The starting design is a 94-residue minibinder that rests its second and third helices against the target, an XRE family transcriptional regulator.

Target sequence: MAKRRPDGPWHQYAREIGASIQRHRIDRGLTQEQVAYAAGLTRYTFQKFEKGESMPETPANPSLRNVMAIAQVLGVTLDELVPQPWPDLRAGLPYPPPPTGGA

Starting design: SMLDYFRRQFRRLRDILDNGNWPIENDREEFREALNDLERHIGLYVRLKNRYADLIRAGASRAAIDDTLAEIQQSEKDISFIIKDMDDFYRAMQ

Predicted starting complex, target first:
């Protein structure tokens, strides 16, 4: 009977990640093309990440590898690029208690 | 036609994916993803052109027709950008 948690919070956070990427890039005076190619991405893909959507009404979902490469190019830590608080992305279905050591 | 041009560019870029020089596997994978995006955008372009024809035949409002025409024009710009961007990416990765 439990329902899968809706993914609206990810849609919103994807835009926040995109805004974070853009702020760090602009702070360093870099163009989208410069960061994209240095991170091994097409400019089109990088633009989608900054916009936070891959298609109209579809949130971007950059791979972990892509986010790490972008962070390296921008000279920031992963925490700086993908800041807390994160949305709750768990499914929200019945499950064992989560681990107590998340700090 | 513009569609014929887009399809020729898609085939040319697919040939680069399959037969080009890819010293870094991740770059090839990113190019493949861009090619998949291009295919989806060409698909959207076809659907928009079909919708435009349907609206004309049905005598739809000027606003609906104009909106669809604007989407077609934007789709042409998006496809052209992706094609150029993929060529530029490939050259940069050589």
């Amino acid at each position: 009977m439990a329902k899968r948690r809706p993914d609206g919070p990810w849609h919103q956070y994807a835009r926040e990640i995109g805004a974070s990427i853009q702020r760090h890039r602009i702070d360093r005076g870099l163009t989208q093309e410069q960061v994209a190619y240095a991170a091994g991405l097409t400019r089109y893909t990088f633009q989608k990440f900054e916009k936070g959507e891959s298609m109209p009404e579809t949130p971007a979902n950059p791979s972990l590898r892509n986010v790490m490469a972008i962070a390296q190019v921008l000279g920031v830590t992963l925490d700086e690029l993908v800041p807390q608080p994160w949305p709750d992305l768990r499914a929200g279905l019945p499950y064992p208690p989560p681990p107590t050591g998340g700090a | 036609s513009m569609l014929d041009y887009f399809r020729r560019q898609f085939r040319r870029l697919r040939d680069i994916l399959d037969n080009g020089n890819w010293p870094i596997e991740n770059d090839r994978e990113e190019f493949r993803e861009a090619l998949n995006d291009l295919e989806r955008h060409i698909g959207l372009y076809v659907r928009l052109k079909n919708r435009y024809a349907d609206l004309i035949r049905a005598g739809a409002s000027r606003a609906a027709i104009d909106d669809t025409l604007a989407e077609i024009q934007q789709s042409e710009k998006d496809i052209s950008f992706i094609i150029k961007d993929m060529d530029d990416f490939y050259r940069a990765m050589q």

Every structure and binding outcome here is a computer prediction, not a measurement.

On binder helix 2, N26 hydrogen-bonds to target R65, E30 lies against target L41, D37 forms a salt bridge with target K48, and H41 hydrogen-bonds to target Y44. On helix 3, F81, I82 and D85 gather around target R43 and Y44, while F89, A92 and M93 meet target Y37. Each trial mutates the working design, meaning the best so far.

What does F89M do on helix 3?

Result: Predicted affinity decreases. The binder's phenylalanine covers target Y37, G40, L41 and T42, whereas the methionine variant cannot be placed reliably. A flexible chain may be a poor substitute for a flat ring, even though both are hydrophobic.

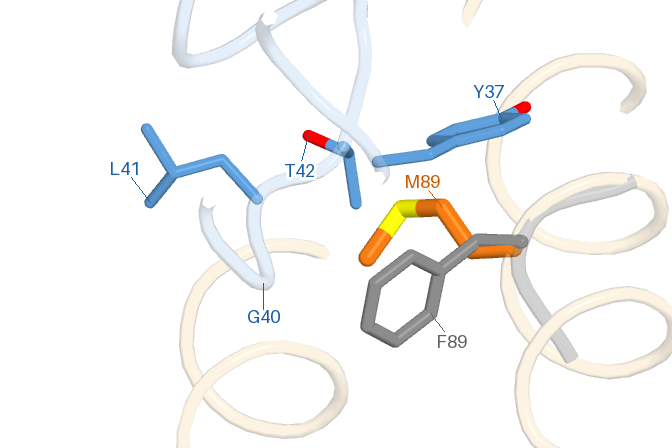
F89M overlaid on the earlier pose, with the old side chain gray, the new one orange, and target Y37, G40, L41 and T42 blue. Each close-up shows one of several predicted models, with close polar atoms joined by dashes; the discussion ignores those that don't recur across predictions.

What if D37R reverses a charge on helix 2?

Result: The modelled interaction gets weaker. Binder D37 touches target Y44 and pairs with target K48. The variant's pose is uncertain, but arginine would presumably turn attraction to that lysine into repulsion.

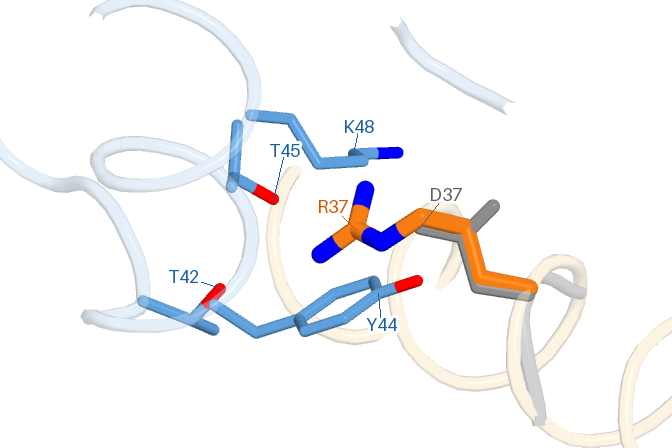
D37R overlaid on the earlier pose, beside target T42, Y44, T45 and K48.

How does a branched hydrophobic side chain fare in F89I?

Result: This is a poorer predicted binder, with no dependable pose. Isoleucine probably cannot span target Y37 and the G40 to T42 loop as the ring does.

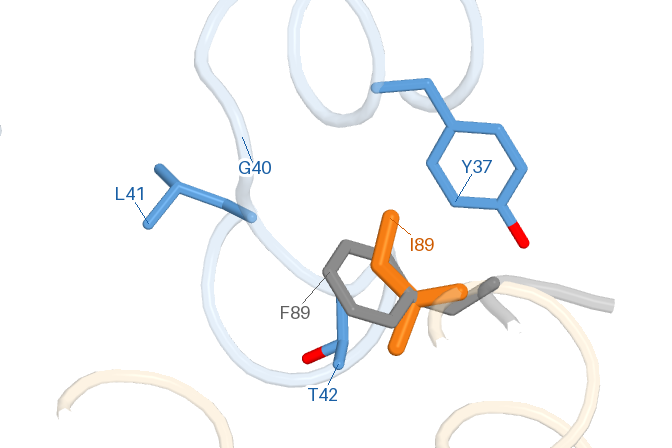
F89I with target Y37, G40, L41 and T42.

And a small polar one, in F89N?

Result: Computed binding goes down, again without a trustworthy placement. Asparagine offers little nonpolar surface to the patch around target Y37 and L41, which may explain the loss.

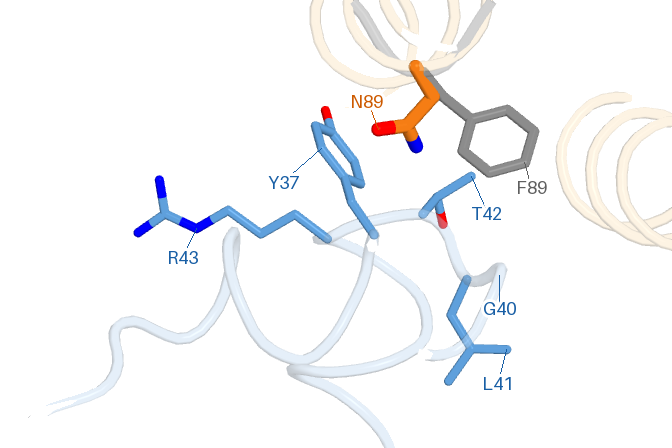
F89N overlaid on the earlier pose, near target Y37 and G40 to R43.

What happens with N26Q+L44Y, both on helix 2?

Result: Predicted affinity increases greatly, and this becomes the working design. Binder Q26 keeps asparagine's hydrogen bond to target R65. Binder L44 has no consistent partner, but the tyrosine replacing it reaches target M55 and P56, good surfaces for an aromatic ring. Binder E30 also gains hydrogen bonds to target T42, while F89 loses target G40. The added packing plausibly helps, but neither mutation is tested alone.

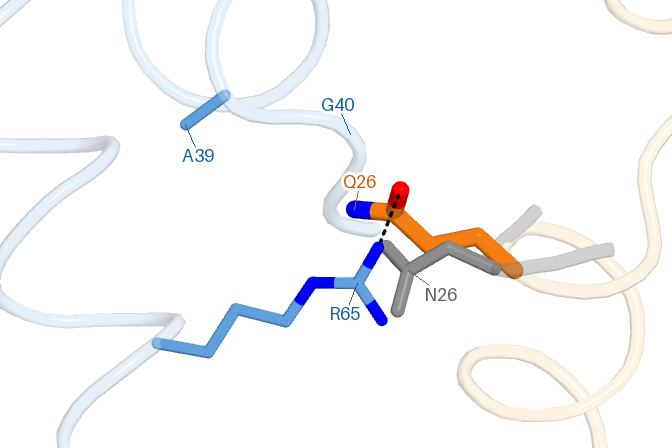
N26Q with target A39, G40 and R65.

What comes of trading an acid for a small hydrophobic group in E30V?

Result: The mutation is predicted to diminish binding. Glutamate hydrogen-bonds to target T42 and T45, including the T42 backbone. Valine cannot, and merely rests against target G40 and L41. Binder D37 also loses its hold on target Y44.

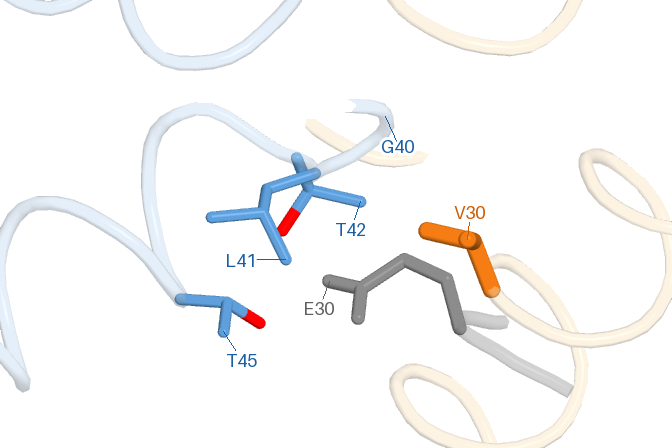
E30V with target G40, L41, T42 and T45.

What about an aromatic ring on helix 2, through D27F?

Result: The modelled interaction gets much stronger, and the mutation is kept. Aspartate has no lasting contact here, while phenylalanine settles against target G40, where the lack of a side chain probably lets a ring approach the backbone. Binder D67 also picks up target M1, and Q26 lets go of target R65. These modest changes only partly explain so large a gain.

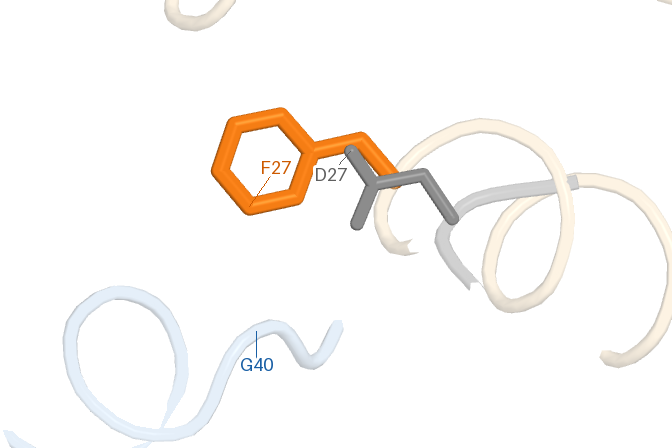
D27F beside target G40.

How does H41M+D85Y, one mutation on each contacting helix, turn out?

Result: Computed binding goes down sharply, leaving no reliable pose. In the working design, H41 hydrogen-bonds to target Y44 and the S54 backbone, and D85 to the backbone of target R43 and Y44. Methionine cannot replace histidine's bonds, and tyrosine may crowd the target backbone. Either or both could be responsible.

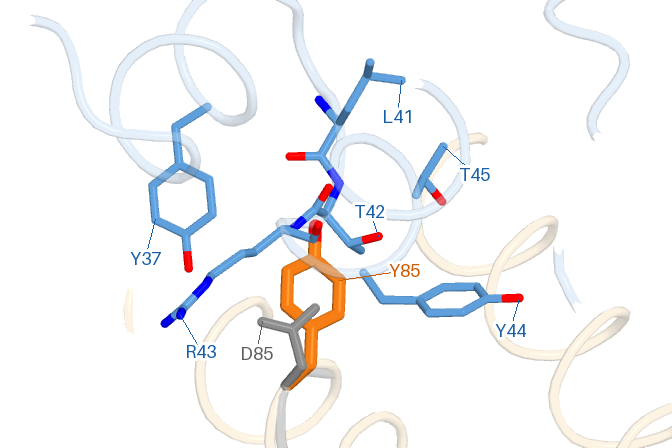
D85Y overlaid on the earlier pose, among target Y37 and L41 to T45.

What does D85S do by itself?

Result: It is predicted to boost binding and joins the working design. Serine gives up target R43 but keeps a hydrogen bond to the target Y44 backbone. Binder F89 regains target G40, H41 trades its bond to target Y44 for one to the S54 side chain, and D67 leaves target M1. A smaller polar residue may let the helices settle more comfortably.

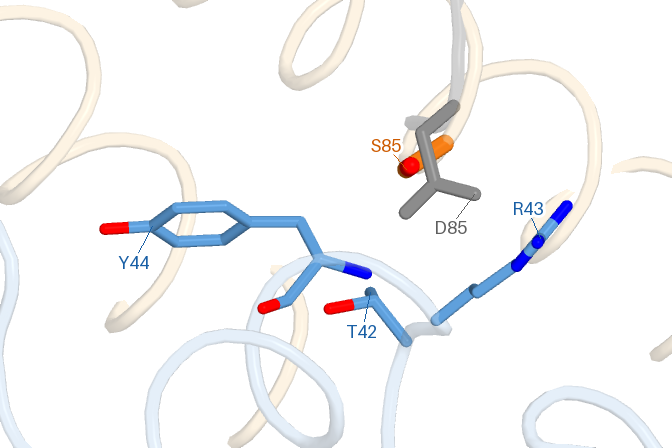
D85S with target T42, R43 and Y44.

What if H41E brings an acid to the target's S54 loop?

Result: This is a far poorer predicted binder. Histidine hydrogen-bonds to target S54 and leans on M55, but glutamate only grazes them. Binder Y44 also loses target M55, and S85 its backbone hydrogen bond, suggesting that the disturbance spreads across both helices.

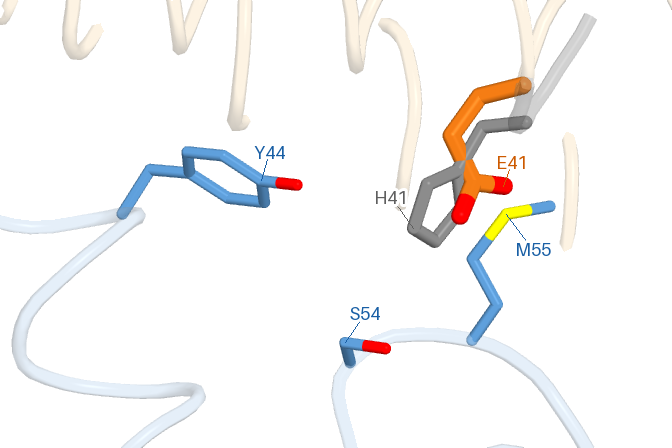
H41E with target Y44, S54 and M55.

How does H41W+R51E compare?

Result: Predicted affinity is about the same, so the working design stands. Tryptophan lacks histidine's hydrogen bond but lies against target S54 and M55, and binder R40 gains contact with M55 too. Binder position 51 loses touch with target M1. Packing may compensate for the bond, or the two mutations may offset each other.

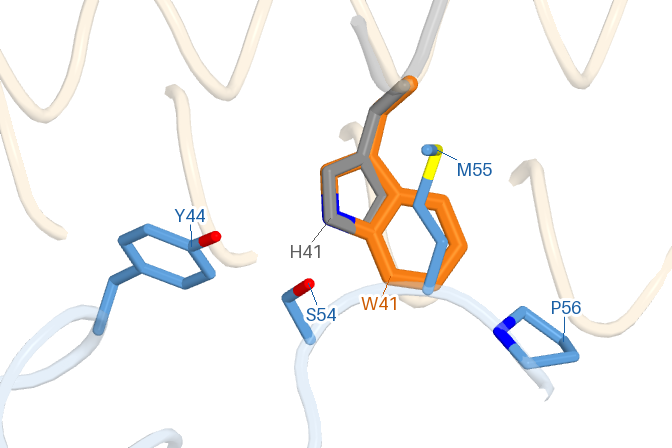
H41W with target Y44, S54, M55 and P56.

What does adding a hydroxyl through F27Y do?

Result: Computed binding holds steady, and F27 stays. In the current working design the ring only brushes target G40. Tyrosine does likewise, with no evident partner for its hydroxyl.

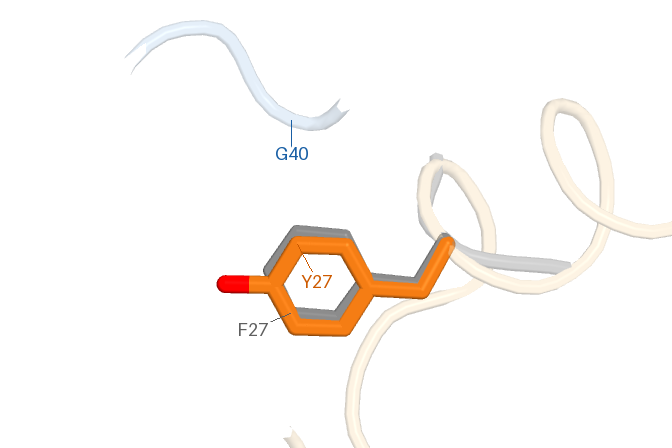
F27Y beside target G40.

What follows from D37I+R40K on helix 2?

Result: The modelled interaction gets much weaker. Isoleucine still touches target Y44 but loses aspartate's hydrogen bond to it and the salt bridge to target K48. Lysine, like arginine, only skims target M55. Binder E30 also loosens its hold on target T42 and T45, and H41 switches from target S54 to Y44. Losing the acid is the likelier cause, in keeping with D37R, though this trial cannot separate the two.

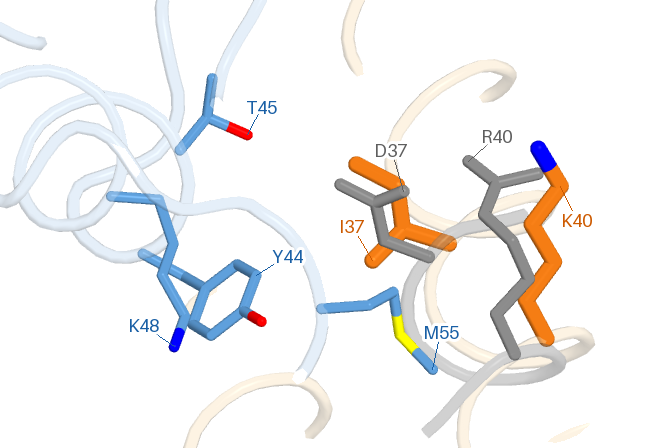
D37I+R40K with target Y44, T45, K48 and M55.

What if Y44I+F89I turns two binder rings into isoleucines?

Result: Predicted affinity decreases steeply, and the complex has no dependable arrangement. Binder Y44 otherwise covers target M55 and P56, and F89 the target Y37 patch, so two separate areas of packing are probably compromised. Each mutation's share is unknown.

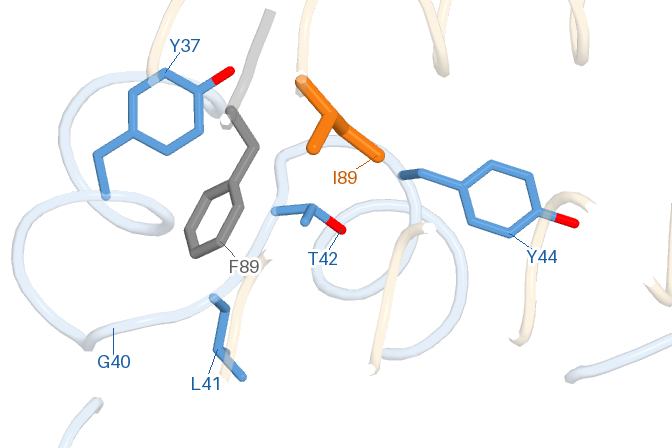
F89I with target Y37, G40, L41, T42 and Y44.

How does E30Q, similar in shape but uncharged, perform?

Result: Computed binding goes down. Glutamine retains contact with target L41 but none of glutamate's hydrogen bonds to target T42 and T45. Together with E30V, this suggests that the site prefers a carboxylate, well suited to the hydroxyls and backbone NH near the start of a helix.

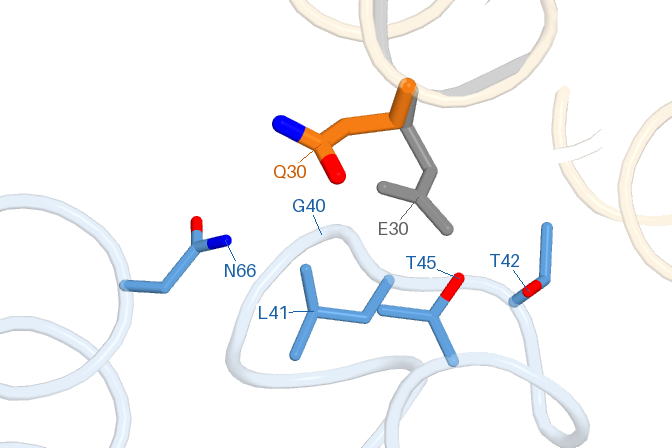
E30Q with target G40, L41, T42, T45 and N66.

What does lengthening an acid with D88E do on helix 3?

Result: The modelled interaction is essentially unchanged, and D88 stays. Aspartate hardly reaches target Y37, whereas glutamate forms a salt bridge with target R43. The cost of shedding water and ordering two flexible side chains may cancel the attraction.

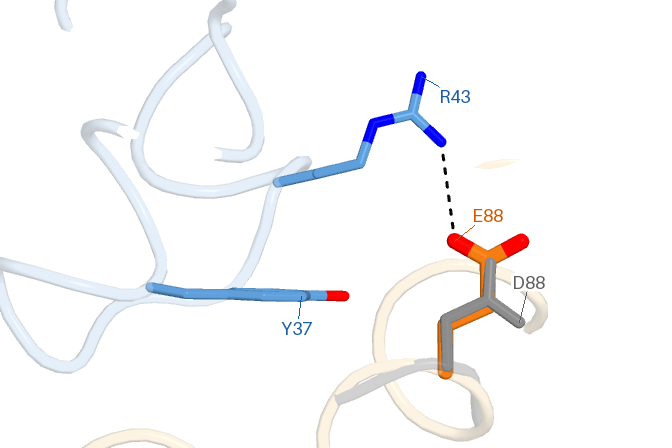
D88E with target Y37 and R43.

What about a larger ring, with F27W?

Result: It is about as good a predicted binder, and is not carried forward. Tryptophan makes the same glancing contact with target G40 as phenylalanine, so its extra surface apparently goes unused.

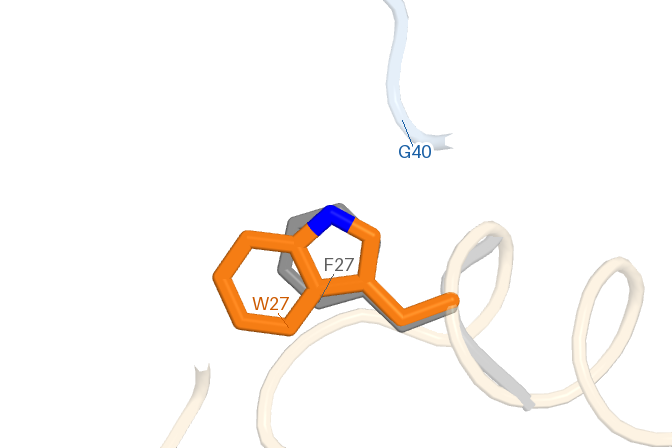
F27W beside target G40.

The best design overall carries N26Q+D27F+L44Y+D85S and is a far better predicted binder than the start.

Final design: SMLDYFRRQFRRLRDILDNGNWPIEQFREEFREALNDLERHIGYYVRLKNRYADLIRAGASRAAIDDTLAEIQQSEKDISFIIKSMDDFYRAMQ

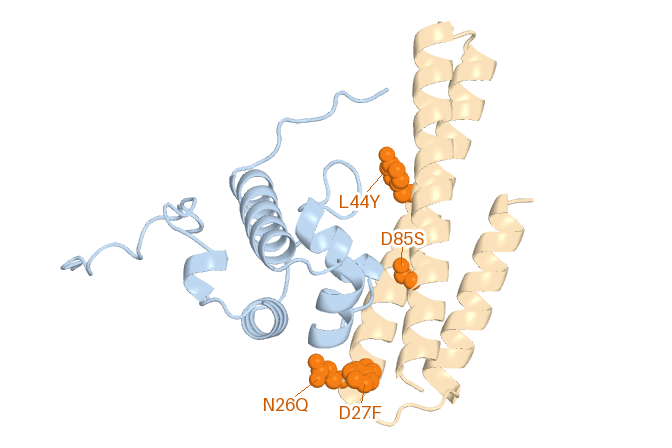
The final complex, with the target pale blue, the binder pale orange, and side chains that differ from the start as orange spheres.

What, then, does this target want from a binder? The predictions favor aromatic rings at separate patches: binder F89 over target Y37 and the neighboring loop, and a ring at binder position 27 near target G40, where F, Y and W serve about equally. Binder Y44 against target M55 and P56 also appears favorable, though it arrives together with Q26. Binder F81, I82, A92 and M93 supply further packing but are untested.

Among polar contacts, the predictions favor acids at binder positions 30, facing target T42 and T45, and 37, facing target Y44 and K48. They prefer serine to aspartate at binder position 85, against the target backbone, and favor histidine, or possibly tryptophan, at binder position 41, beside target S54 and M55. They argue against removing the binder's ring at 89, replacing either of those two acids, putting glutamate at 41 and, less certainly, adding bulk at 85.